User: Which surface of the target does this antibody Fv cover? The target is an MbcA/ParS/Xre antitoxin family protein from Pseudomonadaceae, possibly just one domain.

Target sequence: MPESGVAEHLEQVEALAIEVFGSRATALAWLASPNFALDGRTPHSLCTTILGALQVRRLLRSIEYGGVL

Starting heavy and light chains: VH: QVQLVQSGAEVKKPGASVKVSCKASGYIFTKSSIHWVRQAPGQGLEYMGWIDLLLPLLNYAQKFQGRVTMTRDTSISTVYMEVRRLRSDDTAVYYCATEKYLLPVWGQGTLVTVSS VL: DIVMTQSPSSLSASVGDRVTITCRASQNISKYLHWYQHEPGKAPKLLIYAADKLQGGVTSRFSGSGSGTDFTLTISTLQPEDFATYYCLQNYTTTFTFGGGTKVDIK

Modelled complex:
Amino acid sequence: MPESGVAEHLEQVEALAIEVFGSRATALAWLASPNFALDGRTPHSLCTTILGALQVRRLLRSIEYGGVL
Amino acid sequence: QVQLVQSGAEVKKPGASVKVSCKASGYIFTKSSIHWVRQAPGQGLEYMGWIDLLLPLLNYAQKFQGRVTMTRDTSISTVYMEVRRLRSDDTAVYYCATEKYLLPVWGQGTLVTVSS
Amino acid sequence: DIVMTQSPSSLSASVGDRVTITCRASQNISKYLHWYQHEPGKAPKLLIYAADKLQGGVTSRFSGSGSGTDFTLTISTLQPEDFATYYCLQNYTTTFTFGGGTKVDIK
Repeated sequence: MPESGVAEHLEQVEALAIEVFGSRATALAWLASPNFALDGRTPHSLCTTILGALQVRRLLRSIEYGGVL
Repeated sequence: QVQLVQSGAEVKKPGASVKVSCKASGYIFTKSSIHWVRQAPGQGLEYMGWIDLLLPLLNYAQKFQGRVTMTRDTSISTVYMEVRRLRSDDTAVYYCATEKYLLPVWGQGTLVTVSS
Repeated sequence: DIVMTQSPSSLSASVGDRVTITCRASQNISKYLHWYQHEPGKAPKLLIYAADKLQGGVTSRFSGSGSGTDFTLTISTLQPEDFATYYCLQNYTTTFTFGGGTKVDIK
């Protein structure tokens, strides 16, 4: 079973971020920025594993429903 | 429907600064970013950078790093774009545009003329 | 920054002609390539997004194709209202870039 889920999960994370922020520019910048909710890690750095990508998706869902900006 | 309204035309001398405003009307606290594009006389569109309306995120095109500052006042849904140390080749119409990744809505443009 | 090379820089054509405009990116930008129509004194108008998808309200005379580095805008049957300048735009990275533009003039 390929870790091919990593590349696909990153694409899904990017798509979700664009939907949440309404801007591809903002989404990409957010993914590359250190985030205190991720212990100072960048969301992009977590997307090197499937579990990390799922953590980022959960954070994005939280922001979508009125959570942390 | 979202509209972007920009401040009026300006005439500046070389070495001065100009600050152009762009107010989003028709919505409050919308998810979006504001992008700045200029067009000098007889030239094509030139991308300058963007600032997000809510998040502390922005970016400048490499050509404008160090000379351009973008700021915002979220209470009035307004962004500002300042160009410092103006030169005659900064004469252009400056546009703001809102993004849902596609720049579907543009302001009316602000002519900035830099002349002695 | 990604460089977008657009060609031709200008062309002359008659009503009814098929017009083809190309844009090449300095790196792979997947499908993050969009086409705008620009008339002097007006804001740019989005025609095609994501390389090949027609924007709502835009006539089907416009079509786009390509991915990666090479992209094409086609106007199947040129009309009087199509005489304008056309730009490609990439938003693959956080710094967008426009092509140099293609002015389509009436012959």

Reply: It covers a short loop, target G22 and S23, and the helical residues on either side, from F21 to W30, with L69 nearby. Numbering runs sequentially along each chain, without an antibody scheme. All structures and binding changes here are computed, and none is confirmed by measurement. Each mutant is compared with the template, the best design so far.

User: Does heavy I to T at position 28 strengthen binding?

Reply: No, predicted binding stays about the same. Neither side chain makes steady contact with the target from this CDR-H1 position, so the template keeps isoleucine.

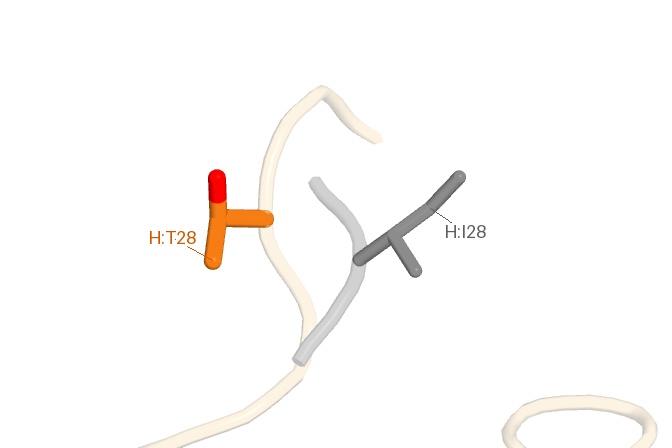
Heavy I to T at position 28, with the old binder laid onto the new pose and no target residue in range; close-ups show old side chains gray, new ones orange and target residues blue. These views use one predicted model apiece and draw its polar contacts as dashes; a bond that most other predictions lack is treated as absent in the text.

User: If we swap in light N to D at position 91, does the binder hold on any differently?

Reply: Yes, it is predicted to lose hold. This CDR-L3 residue hydrogen-bonds to target R24 through its backbone. Aspartate keeps that bond and adds packing against the arginine, so the contacts don't explain the loss. An opposite charge nearby is no guarantee of a gain.

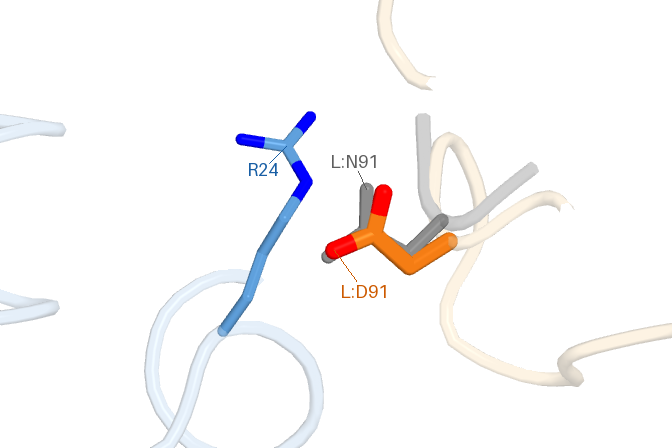
Light N to D at position 91, with target R24.

User: How does a mutant with light Y to D at position 32 and light T to E at position 93 compare with the template?

Reply: Its predicted affinity falls short. Light Y32 in CDR-L1 packs against and hydrogen-bonds to target R24, while light T93 only grazes target L28. The mutant has no reliable pose. Losing the ring beside the arginine may hurt, but the two edits can't be separated.

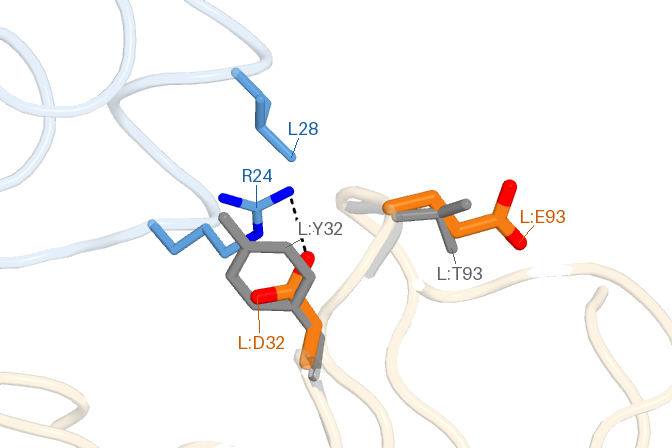
Light Y to D at position 32 and T to E at position 93, with target R24 and L28.

User: What's the likely effect of heavy L to P at position 57 with light Y to D at position 92?

Reply: Likely a large loss in binding. Heavy L57 in CDR-H2 rests on target A29 and W30, and the light Y92 backbone bonds to target R24. The mutant can't be placed with confidence. Proline could distort its loop, or the added charge could be unwelcome.

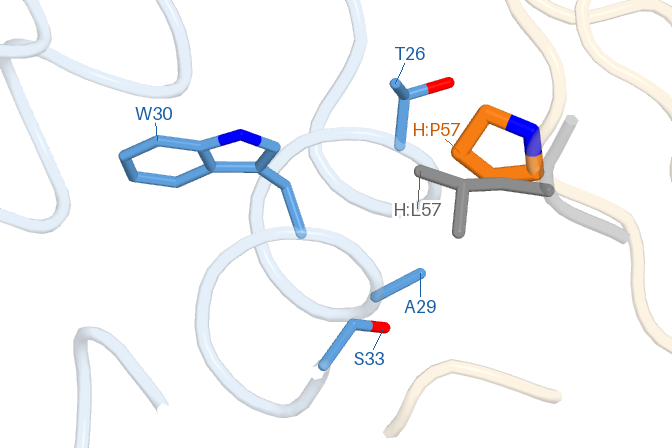
Heavy L to P at position 57, with target T26, A29, W30 and S33.

User: Does heavy E to Y at position 99 with light Y to F at position 92 strengthen binding?

Reply: No, predicted binding gets much weaker, with no dependable pose. Heavy E99 in CDR-H3 hydrogen-bonds to target S23 and the backbone of target R24, a role a bulky ring probably can't fill. Phenylalanine could still make the light Y92 backbone bond, so I suspect the heavy edit, though it isn't isolated.

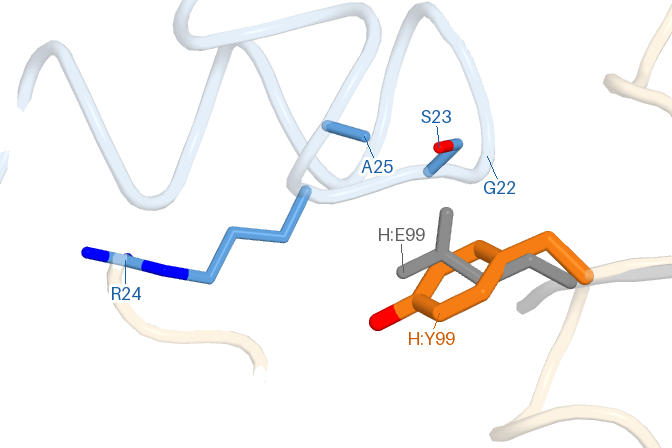
Heavy E to Y at position 99, with target G22, S23, R24 and A25.

User: If we swap in heavy E to L at position 99 and heavy Y to F at position 101, does the hold change?

Reply: Yes, the predicted hold is far weaker, and the pose is uncertain. Leucine can't make the glutamate's side-chain hydrogen bonds, while heavy Y101 only brushes target G22 in the template. Both mutants lacking heavy E99 fare badly, suggesting that its carboxylate matters, although each carries a second edit.

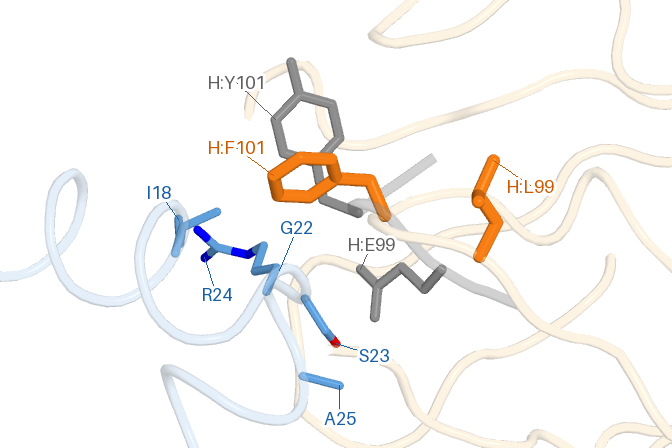
Heavy E to L at position 99 and Y to F at position 101, with target I18 and G22 through A25.

User: How does heavy S to G at position 33 compare with the template?

Reply: It falls short in predicted affinity and has no trustworthy pose. Heavy S33 in CDR-H1 hydrogen-bonds to target S23. Glycine removes the hydroxyl and adds flexibility, and either could account for the loss.

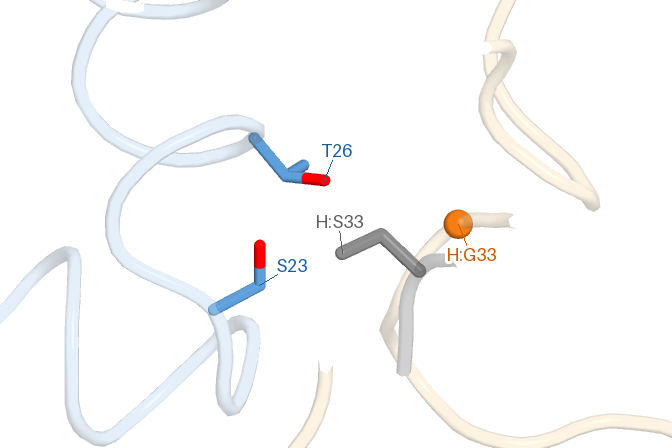
Heavy S to G at position 33, with target S23 and T26.

User: What's the likely effect of heavy L to P at position 55 with light T to V at position 94?

Reply: Likely no real change, so the template stays. Heavy L55 in CDR-H2 touches target F21 and L69; proline keeps F21 and trades L69 for T26 and W30. At light 94, valine keeps threonine's contact with target L28 and adds A29. One set of nonpolar contacts seems to substitute for another.

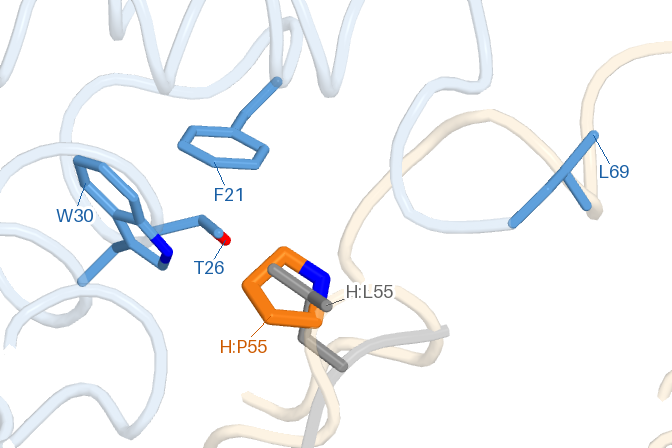
Heavy L to P at position 55, with target F21, T26, W30 and L69.

User: Does heavy L to I at position 102 with heavy P to D at position 104 strengthen binding?

Reply: Yes, it strengthens predicted binding, and both edits enter the template. Neither CDR-H3 position contacts the target steadily, before or after. However, heavy K100 now packs against target G22 and forms a backbone-to-backbone hydrogen bond with target R24, while light Y32 loses its bond to that arginine. The pair may act by reshaping the loop.

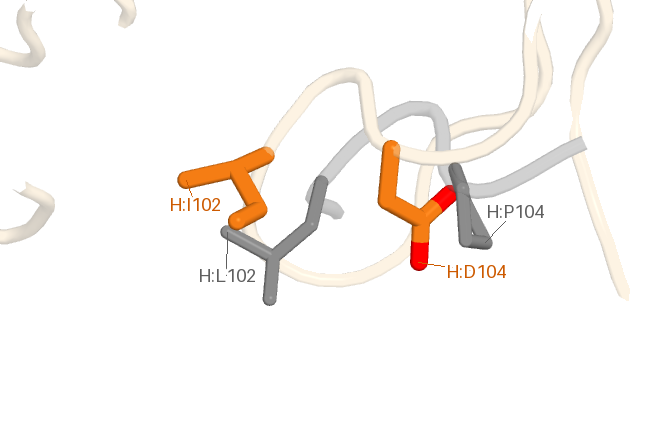
Heavy L to I at position 102 and P to D at position 104, with no target residue close enough to draw.

User: If we swap in heavy I to T at position 28 and heavy L to F at position 57, does the binder hold differently?

Reply: Yes, it is expected to hold on better, and both edits carry forward. In the current template, heavy L57 reaches only target W30, whereas the broader phenylalanine ring covers T26, A29 and W30. Threonine again makes no steady contact and was neutral alone earlier, so the ring is the likelier cause.

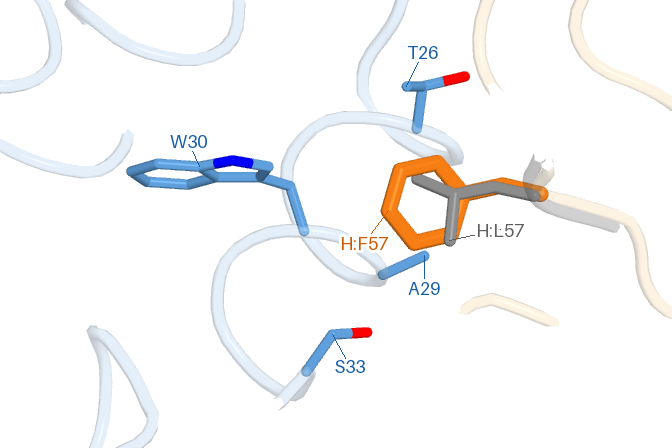
Heavy L to F at position 57, with target T26, A29, W30 and S33.

User: How does heavy K to Y at position 100 with heavy Y to K at position 101 compare?

Reply: It falls far short of the template's predicted affinity. By now heavy K100 forms a salt bridge with target E19 alongside its G22 and R24 contacts, and heavy Y101 packs on target I18 and hydrogen-bonds to E19. After the exchange, tyrosine only skims target G22 and lysine has no steady partner. Light Y32 regains its bond to target R24, but light T94 loses target A29. The charge and ring apparently need their original order.

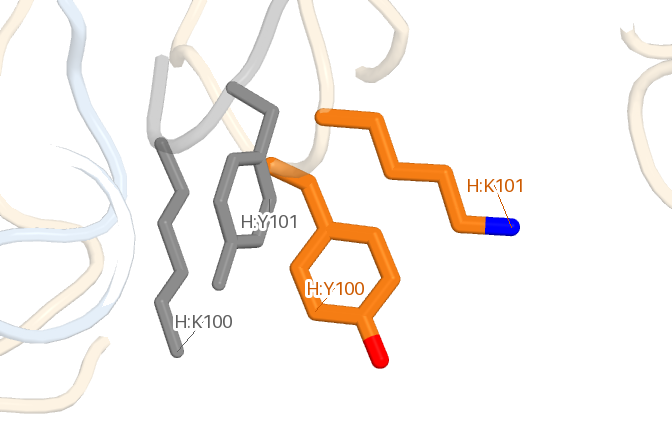
Heavy K to Y at position 100 and Y to K at position 101, with the old binder laid onto the new pose and no target residue in range.

User: What's the likely effect of heavy D to E at position 52 with light T to N at position 94?

Reply: Likely a large loss. Heavy D52 in CDR-H2 hydrogen-bonds to target T26; the longer glutamate still touches it but loses the bond. Light 94 shifts from target L28 and A29 to A25 and L28. Heavy K100 also loses its G22 packing and R24 backbone bond, though light Y32 regains its bond to that arginine. Either edit could be unsettling the fit.

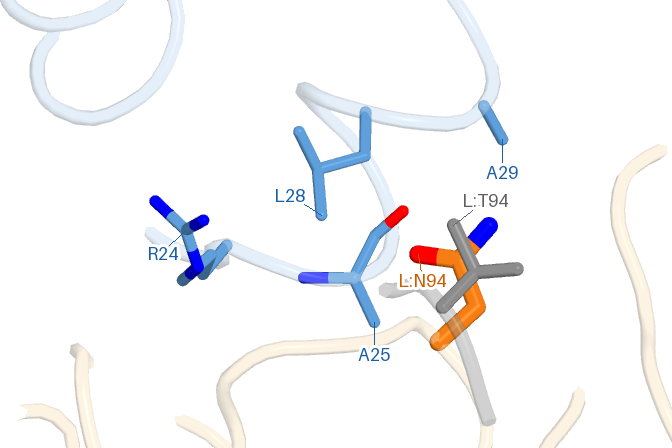
Light T to N at position 94, with target R24, A25, L28 and A29.

User: Does heavy W to V at position 50 strengthen binding?

Reply: No, predicted binding gets far weaker, and no convincing pose emerges. This CDR-H2 tryptophan lies across target A25, T26 and A29. Those small side chains leave a surface that a broad ring can cover and valine probably cannot.

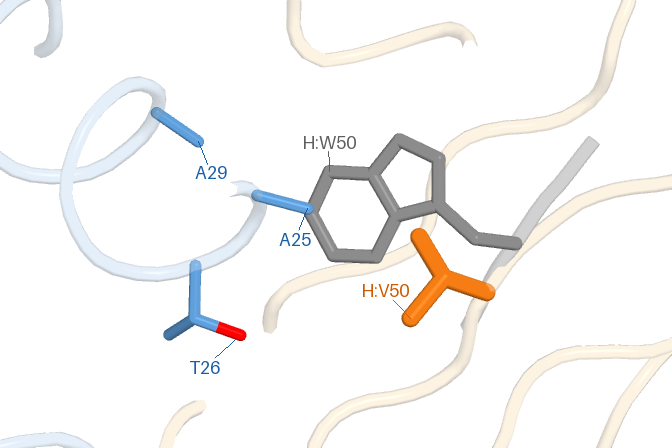
Heavy W to V at position 50, with target A25, T26 and A29.

User: If we swap in heavy I to A at position 102, does the hold change?

Reply: Yes, the predicted hold improves, and alanine joins the template. Neither residue contacts the target steadily. Light Y32 recovers its hydrogen bond to target R24, and light T94 moves from target A29 to A25. That bond also returns in weaker mutants, so it can't explain the gain alone. Less bulk may let CDR-H3 settle better.

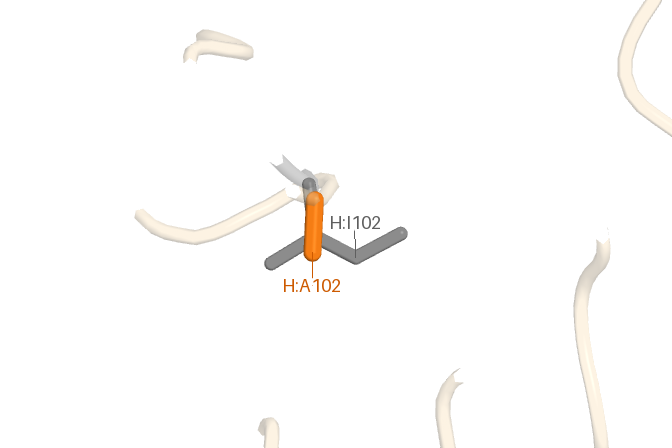
Heavy I to A at position 102, with no target residue close enough to draw.

User: How does heavy D to N at position 52 with light T to V at position 94 compare?

Reply: It closely matches the template in predicted affinity and isn't carried forward. Asparagine keeps the hydrogen bond to target T26, though not the packing, and valine keeps target L28 but drops A25. Taken with the glutamate mutant, this suggests that length matters more than charge at heavy 52.

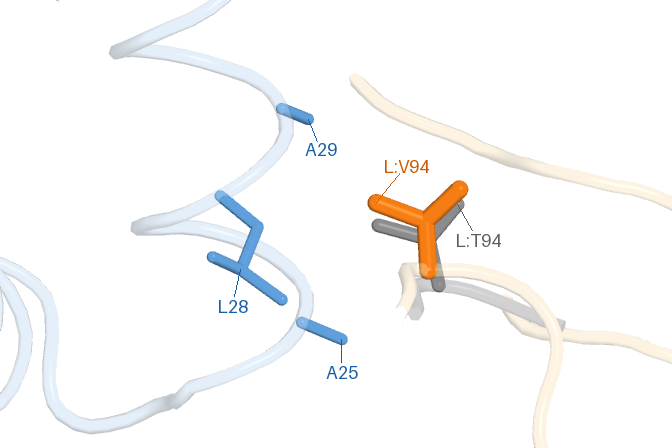
Light T to V at position 94, with target A25, L28 and A29.

User: Which design is best overall?

Reply: The one with four heavy edits: I to T at position 28, L to F at position 57, L to A at position 102 and P to D at position 104. Its predicted binding is far better than the start's, with a confidently modelled interface.

Final sequences: VH: QVQLVQSGAEVKKPGASVKVSCKASGYTFTKSSIHWVRQAPGQGLEYMGWIDLLLPFLNYAQKFQGRVTMTRDTSISTVYMEVRRLRSDDTAVYYCATEKYALDVWGQGTLVTVSS VL: DIVMTQSPSSLSASVGDRVTITCRASQNISKYLHWYQHEPGKAPKLLIYAADKLQGGVTSRFSGSGSGTDFTLTISTLQPEDFATYYCLQNYTTTFTFGGGTKVDIK

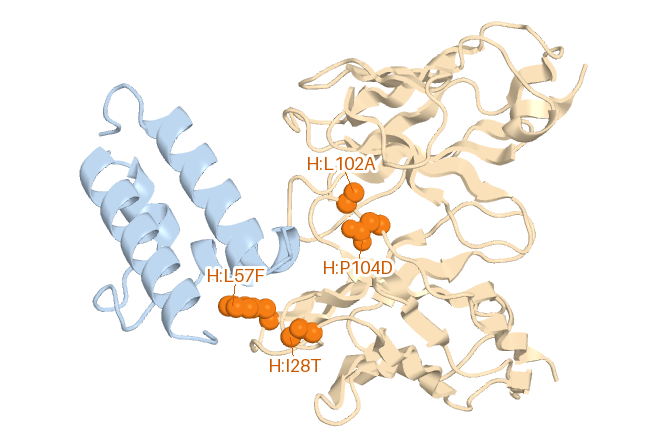
The final complex, with the target pale blue, the binder pale orange and side chains that differ from the start as orange spheres.

User: What does this target want from a binder?

Reply: The predictions favor polar partners around the target's loop: serine at heavy 33 and glutamate at heavy 99 for target S23, and lysine then tyrosine at heavy 100 and 101 for target E19 and I18. Target R24 is held by light Y32 and the backbones of light 91 and 92.

On the helix from target A25 to W30, they favor broad rings at heavy 50 and 57, and a short hydrogen-bonding residue at heavy 52 for target T26. Heavy 55 and light 94 tolerate some nonpolar alternatives. Away from direct contact, they favor alanine at heavy 102, in a design that also has aspartate at heavy 104.

They argue against shrinking heavy W50 or S33 and, on the evidence of paired edits, against replacing heavy E99, exchanging heavy 100 and 101, or lengthening heavy 52. Every mutant that adds acidic residues to the light chain near target R24 is also predicted to bind worse.